Designing a minibinder against thymidylate kinase

The target is thymidylate kinase from a Planctomycetota bacterium.

Target sequence: MAQFIVIEGIDGAGTSTQARRLAEALRDAGREVRETFEPTDGPVGLLIRSMLRKTEPPLPDPKAAKRLFARLFAADRHHHLHKPDDGVLSCLAANRDVVAARYVLSSLAYEGDDAIEQAFVLAQNAEFPTPDLTVYLDCPVSLALDRIRARGQTVELFENEAKLARVRAGYERALSGYPGVVLRLDAARAPEELTQDILSQIAR

Starting binder sequence: SKEKLEEAMQKVLNLLLKLFDSGKVNAESVLKLVQSDDYKEFQKEYEEERKKGKIAYRYHNVYVAMQLLKDEFAKEIQ

In silico complex, binder last:
């Protein structure tokens, strides 16, 4: 059966790298695979990226701003899941594995600062499917920051050291008590080793 | 049954969304939700379906959201 696999972690943890490596390895094993990501390149995903590039937050109240992002990410996710042909659900129904960089745990980590806000995020995402496997790439903030700087990436609202630390703590809160299947990996390990551990988990 | 779980989940989700739209998430409003027949039915159906084996994961989002609110206000609700 086709599997829905999500790679999660702070920016710089290697989520895109592992999504690509895993998709390639699954294809080498004879699988049809859709490699994808959130926020998407769809209309809502592009709006989200536009807003994240701005130096000013979209609303003066930080909680209200995070709730706005939570709703926008949920809208982008809905479209990503349901769009015909190459949407996540269409791919799975066609027996194509889906490997996605980021999903609901990202929304919890970025927008769920406390139990109430986490409950808000879960309510916005209530009807979305849980992945068959979530891979959490546990990355120290200093290593993530070094990797971001080495890439020369455009600076976004969430990429400075303090923001990376908050998001990393947000992942720990979101993972606490999360009932889905999670494989936690040390992001400092060699990329090839991480990919092999993911493949071993999928084969079970 | 899974049909009962789906109906129960939708009722609790609607109550959660109304709670957040009200802007008044506090011990009183959470207690009212926790004591509701809709929540009790959902909790029962969720636990029964979970005991039968693997359950569709989308239901646990509402379940966990309710647990987070219950735990946040546990001292006040007692």
């Amino acid at each position: 059966m086709a599997q829905f696999i999500v790679i999660e972690g702070i920016d710089g943890a290697g989520t895109s790298t592992q999504a690509r490596r895993l998709a390639e390895a699954l294809r080498d094993a004879g699988r049809e695979v859709r490699e994808t990501f959130e926020p998407t390149d769809g209309p809502v995903g592009l709006l989200i990226r536009s807003m994240l590039r701005k130096t000013e937050p979209p609303l003066p109240d930080p909680k209200a701003a995070k709730r706005l992002f939570a709703r926008l990410f949920a809208a982008d996710r809905h479209h990503h899941l349901h769009k015909p042909d190459d949407g996540v659900l269409s791919c799975l129904a066609a027996n194509r594995d889906v490997v996605a960089a980021r999903y609901v745990l990202s929304s919890l980590a970025y927008e769920g600062d406390d139990a109430i806000e986490q409950a808000f995020v879960l309510a916005q995402n209530a009807e979305f499917p849980t992945p068959d496997l979530t891979v959490y790439l546990d990355c120290p903030v200093s290593l993530a920051l070094d990797r971001i700087r080495a890439r020369g990436q455009t600076v976004e609202l969430f990429e400075n050291e303090a923001k990376l630390a908050r998001v990393r703590a947000g992942y720990e809160r979101a993972l606490s008590g999360y009932p889905g299947v999670v494989l936690r990996l040390d992001a400092a390990r060699a990329p090839e080793e991480l990919t092999q551990d993911i493949l071993s988990q999928i084969a079970r | 049954s899974k049909e009962k779980l789906e109906e129960a989940m939708q009722k609790v989700l609607n109550l959660l969304l109304k709670l957040f739209d009200s802007g008044k998430v506090n011990a009183e409003s959470v207690l009212k939700l926790v004591q509701s027949d809709d929540y009790k039915e959902f909790q029962k159906e969720y636990e029964e379906e979970r005991k039968k084996g693997k359950i569709a994961y989308r239901y646990h989002n509402v379940y966990v959201a309710m647990q987070l609110l219950k735990d946040e206000f546990a001292k006040e609700i007692q």

Every structure here is a computed model of target and binder together, and every binding outcome is a prediction drawn from those models, not a measurement.

Our first step is F73G, and predicted affinity decreases. Phe73, on the binder's fourth helix, rests against Ile116 of the target, and glycine has no side chain to take its place. Some new contacts appear along the binder's first helix, but they don't appear to compensate. Glycine also tends to loosen a helix, which may add to the cost. The starting design remains the parent, the design on which we make the next edit.

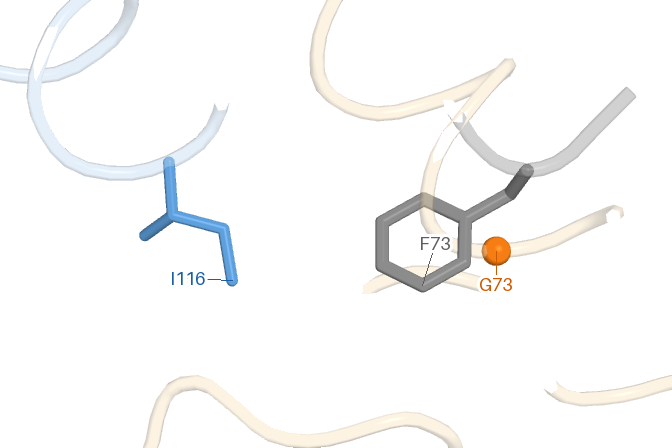
F73G beside target Ile116, with the old side chain in gray, the new one in orange and the target's residues in blue. The close-ups each come from a single predicted structure, whose polar contacts are dashed; the text counts only contacts that most of the models share.

Next comes L13F + V25R, a large predicted loss. In the parent, Leu13 on the first helix lies against the target's Ala123, Ala126 and Glu127, while Val25, in a binder loop, touches Ile116. The edited binder can't be placed reliably, so we have no new contacts to read. A bulky ring may crowd the alanines, or a charge may sit badly beside isoleucine.

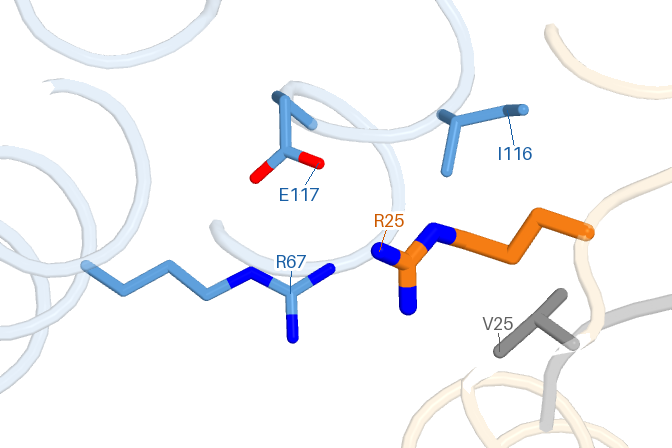
V25R, with target Arg67, Ile116 and Glu117.

With V64F + E72I, predicted affinity again falls sharply. Both positions are on the fourth helix, where Val64 meets target Leu122 and Glu72 lies along Ala115 and Ile116. Greasier side chains might seem to suit those partners, yet no dependable binding arrangement emerges. Shape may matter as much as greasiness, though we can't say which edit is responsible.

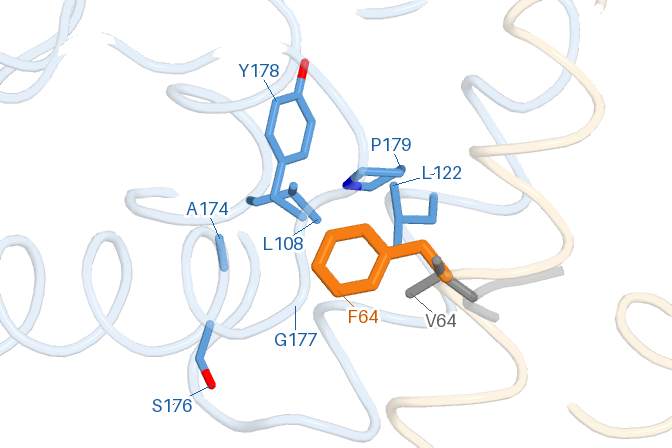
V64F, with target Leu122 and nearby residues including Tyr178 and Pro179.

The fourth step, F20Y + L69Q, brings a large predicted loss. The binder's Phe20 covers target Ala119 and Phe120, and its Leu69 covers Ile116 and Ala119. Each edit puts a polar group on this nonpolar stretch of target helix, where it would probably give up water without finding a partner. That is only an inference, since the modeled complex is too uncertain to inspect.

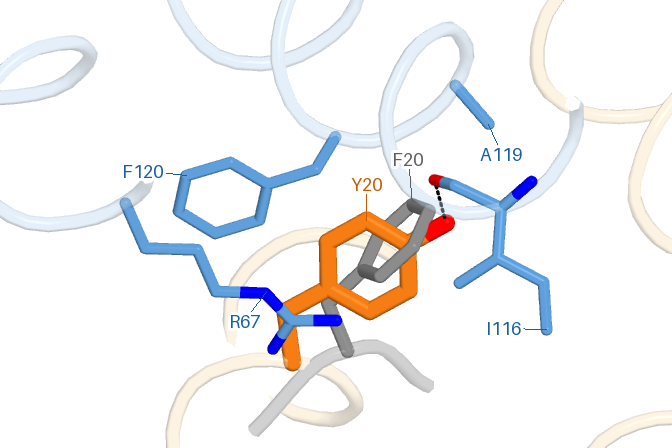
F20Y, with target Arg67, Ile116, Ala119 and Phe120.

Now take H60Y + V64M, where predicted affinity increases. His60, on the fourth helix, touched only Pro179 in a target loop. Tyrosine spreads across Gly177, Tyr178 and Pro179 and forms a hydrogen bond to the backbone of Gly177, while Met64 keeps the contact valine had with Leu122. A longer ring with a polar tip plausibly suits a loop offering both surface and exposed backbone, but the edits arrive together and share the credit. This becomes the parent.

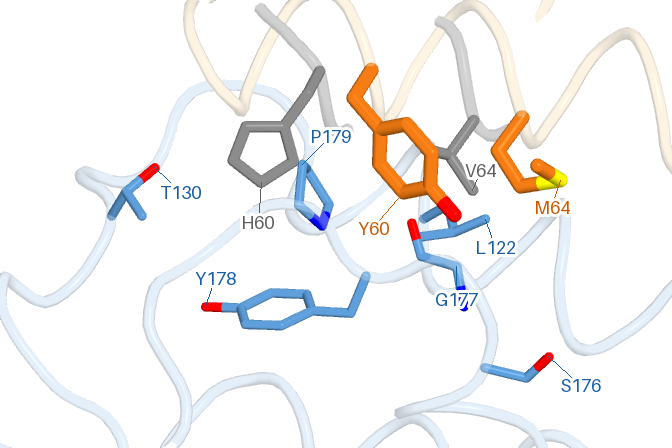
H60Y + V64M, with target Leu122, Thr130 and Ser176 through Pro179.

For N61R + A65T, on the same helix, the predicted loss is large. The binder's Asn61 touches target Leu122 and Ala126 and hydrogen-bonds to the Ala126 backbone. Arginine keeps all that and adds backbone bonds to Asn125 and Phe128, which looks attractive. But Thr65 loses alanine's contact with Leu122, Met64 comes off Leu122 too, and the binder's Phe20 leaves target Arg67. The larger side chains may disturb a close fit that extra hydrogen bonds cannot replace.

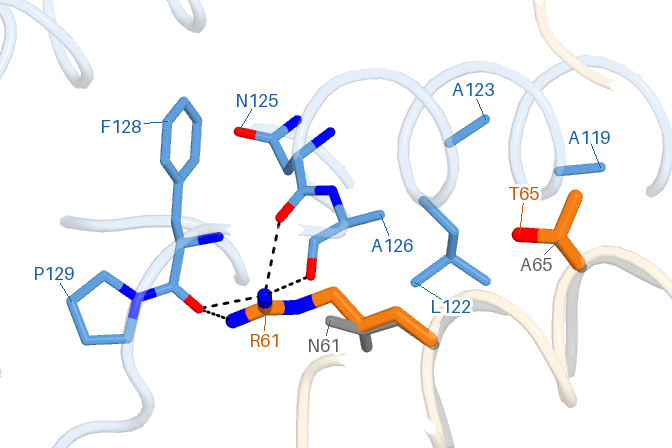
N61R + A65T, with target residues including Ala119, Leu122, Asn125, Ala126 and Phe128.

Predicted affinity falls with Y57F + R58F. In the parent, Tyr57 on the fourth helix lies against target Thr130, Tyr178 and Pro179, and Arg58 only grazes Ala126 and Glu127. After the edits, the binder sits differently, with Phe57 against the target's His78 and Glu127, and Phe58 against its Val44, Ala75, His78 and His79. The new rings may favor another patch, so this says little about either one at the original site.

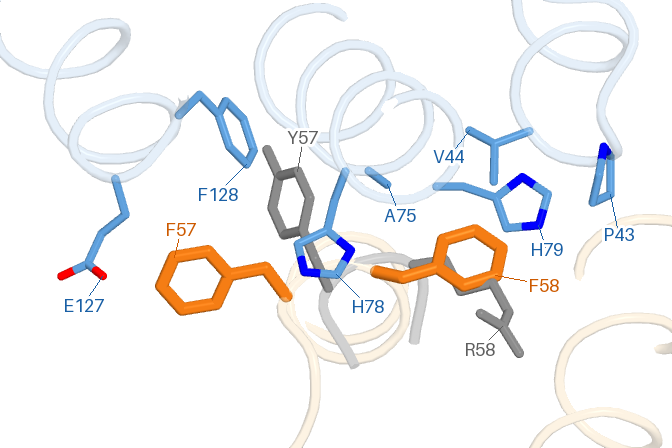
Y57F + R58F, with the old binder laid onto the new pose and target residues including Val44, Ala75, His78, His79 and Glu127.

Then we have E6R on its own, and predicted affinity rises. Glu6, on the first helix, had no lasting contact with the target, whereas arginine forms a salt bridge with target Glu127. The binder's Met9 also reaches Glu127, although Leu13, Leu17 and Phe20 each give up some contact. Swapping a negative charge for a positive one near an acidic residue is the likely benefit. We carry Arg6 forward in the new parent.

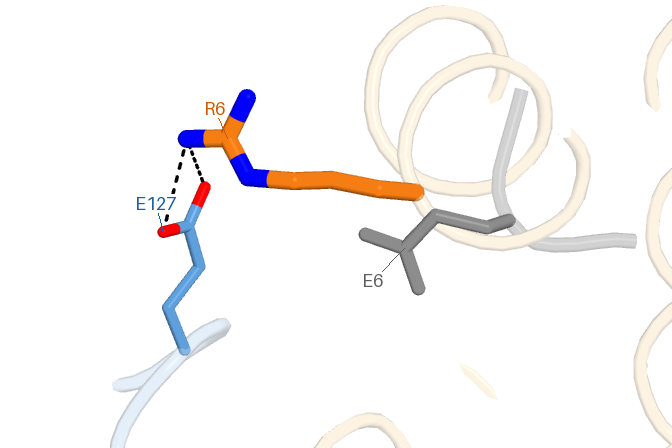
E6R, with target Glu127.

R58K leaves predicted affinity essentially unchanged. The binder's Arg58 only skims the target loop around Ala126 and Glu127, and lysine does much the same. One long, positive side chain seems as good as the other at this fringe of the interface, and the parent keeps its arginine.

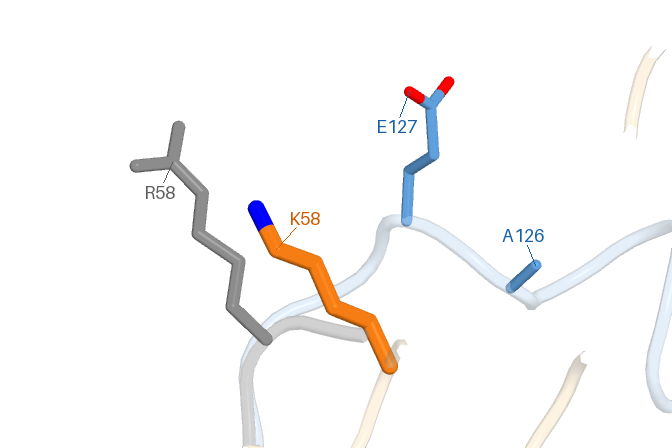
R58K, with target Ala126 and Glu127.

At L68V + E72M we see a steep drop in predicted affinity. On the fourth helix, Leu68 contacts target Ala115 and Gln118, and Glu72 contacts Ala115. The edited binder finds no trustworthy placement. Valine is shorter and less comfortable in a helix, so it may fall short of the target. This is also another loss involving a nonpolar replacement for Glu72, though neither replacement was made alone.

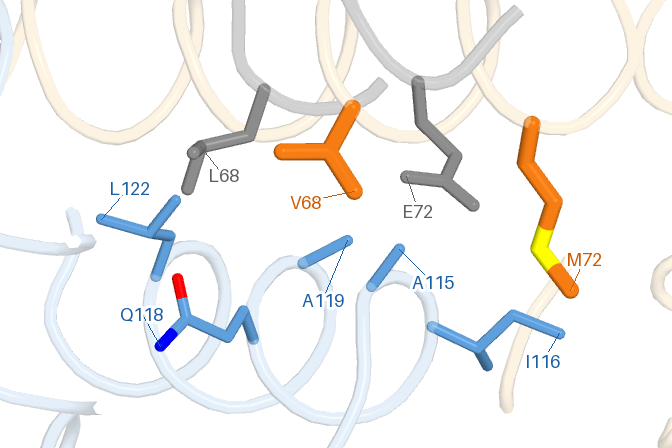
L68V + E72M, with target Ala115, Ile116, Gln118, Ala119 and Leu122.

The next step, L13M + L69F, lowers predicted affinity by a wide margin. The binder's Leu13 sits against target Ala123 and Ala126, and its Leu69 against Ile116 and Ala119. Both replacements are hydrophobic, yet the model can't settle on a complex. Alanines leave the target's backbone close to the surface, so there may be little room for a differently shaped side chain at either position.

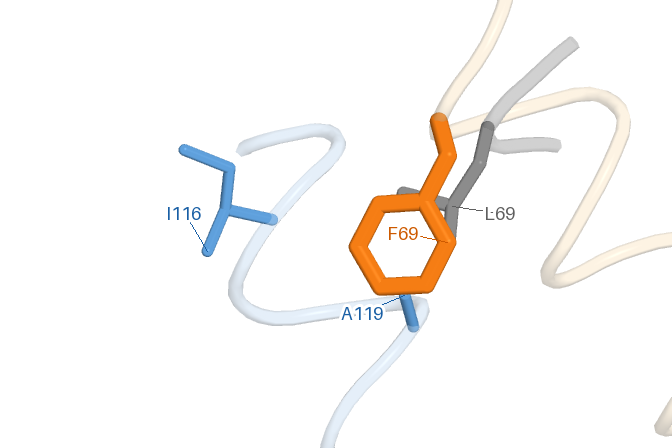
L69F, with target Ile116 and Ala119.

L13F, this time alone, gives a large predicted loss. Leucine's contacts with target Ala123 and Ala126 give way to a complex too uncertain to interpret. So this edit is damaging without any help from V25R, whose own effect remains unknown. A rigid ring is probably a poor match for the space leucine fills.

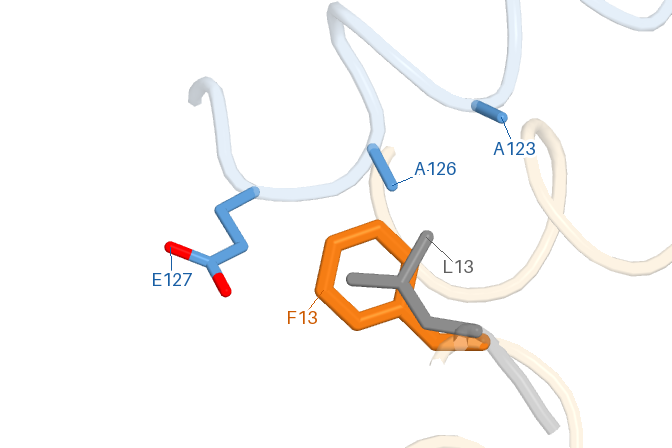
L13F, with target Ala123, Ala126 and Glu127.

Y57L + R58K produces a predicted gain. In the current parent, Tyr57 touches target Thr130 and hydrogen-bonds to it through the backbone. Leucine lacks that bond but nestles against Thr130, Tyr178 and Pro179, while Lys58 stays peripheral. The binder's Tyr60 gains a bond to the backbone of target Ser176, and its Leu13 and Leu17 recover contacts with Glu127 and Ala123, respectively.

Since R58K alone made no real difference to this parent, Y57L is the likely cause, perhaps because a smaller side chain lets the helix settle against the loops. Notice that the gain comes even though Arg6 loses its salt bridge and Asn61 loses its hold on target Asn125. Both edits go into the new parent.

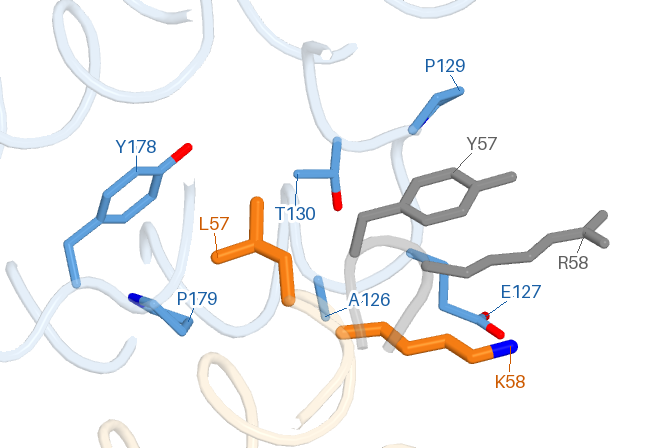
Y57L + R58K, with target Ala126, Glu127, Pro129, Thr130, Tyr178 and Pro179.

With M9R + K18D, both on the first helix, predicted affinity decreases. Met9 only brushed target Glu127, and arginine makes a salt bridge to it and a hydrogen bond to the Ala126 backbone. Meanwhile the binder's Asn61 loses its own bond to that backbone, and position 18 stays clear of the target throughout. Arg9 may be competing with Asn61, or aspartate may weaken the helix, but the contacts don't settle the matter.

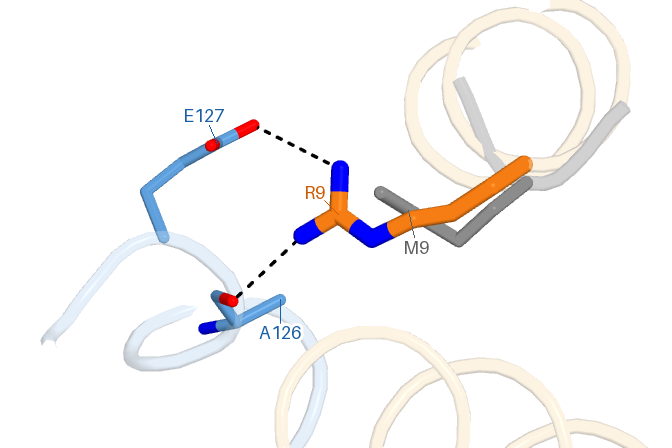
M9R, with target Ala126 and Glu127.

S22T makes no appreciable difference to predicted affinity. Neither serine nor threonine holds a contact with the target from this spot on the first helix. Elsewhere, the binder's Tyr60 gains a bond to the Gly177 backbone and its Glu72 slips off Ile116, with no evident net effect. The parent stays as it is.

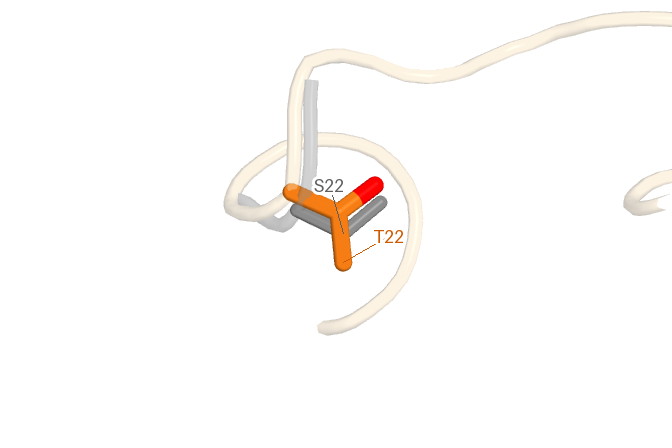
S22T, with no target residue close enough to be drawn.

Then comes L13I, and predicted affinity falls steeply. Leucine reaches target Ala123, Ala126 and Glu127. Isoleucine keeps the latter two but misses Ala123, which the binder's Leu16 now touches instead. The two side chains are isomers, but isoleucine branches closer to the backbone. Taken with the phenylalanine result, this suggests that the site depends on leucine's particular shape.

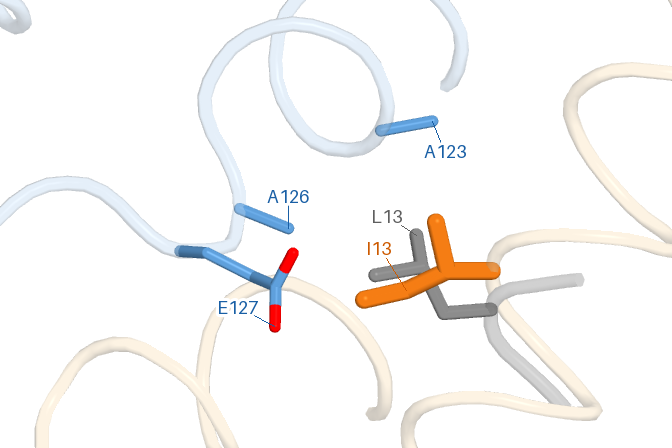
L13I, with target Ala123, Ala126 and Glu127.

The best design overall is therefore the parent that came from Y57L + R58K. It carries E6R + Y57L + R58K + H60Y + V64M, its modeled interface is a confident one, and its predicted affinity is far above that of the starting design.

Final binder sequence: SKEKLREAMQKVLNLLLKLFDSGKVNAESVLKLVQSDDYKEFQKEYEEERKKGKIALKYYNVYMAMQLLKDEFAKEIQ

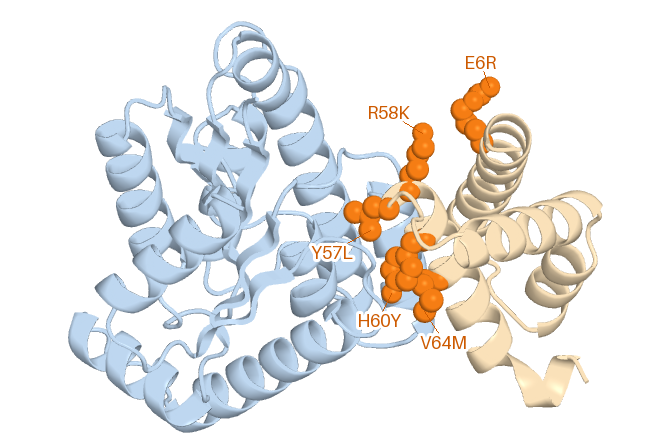
The whole final complex, with the target in pale blue, the binder in pale orange and the side chains that differ from the start as orange spheres.

So what does this target want from a binder? The predictions favor a close, mostly nonpolar fit along the target helix from Ala115 to Asn125 and into the loop after it. The clearest requirements on the binder are leucine at 13 and a substantial side chain, here phenylalanine, at 73. Leu17, Phe20, Val25, Met64, Ala65, Leu68, Leu69 and Glu72 complete that surface, although those we changed were only ever changed in pairs.

Against the target's Thr130 and its Ser176 to Pro179 loop, the predictions favor a compact leucine at binder position 57 and, in company with Met64, a tyrosine at 60 that can reach the backbone. Polar contacts frame the site, with the binder's Asn61 bonding to the Ala126 backbone, Gln10 to Glu127, and Asp21 pairing with Arg71. Arginine is favored over glutamate at 6, though its salt bridge doesn't persist, and positions 22 and 58 tolerate conservative swaps.

What the predictions discourage is reshaping Leu13, stripping the side chain from 73, and the paired edits that put rings or polar groups into the snug nonpolar center. They also warn against adding hydrogen bonds or salt bridges at the expense of existing contacts, since on this target the modeled fit appears to matter more.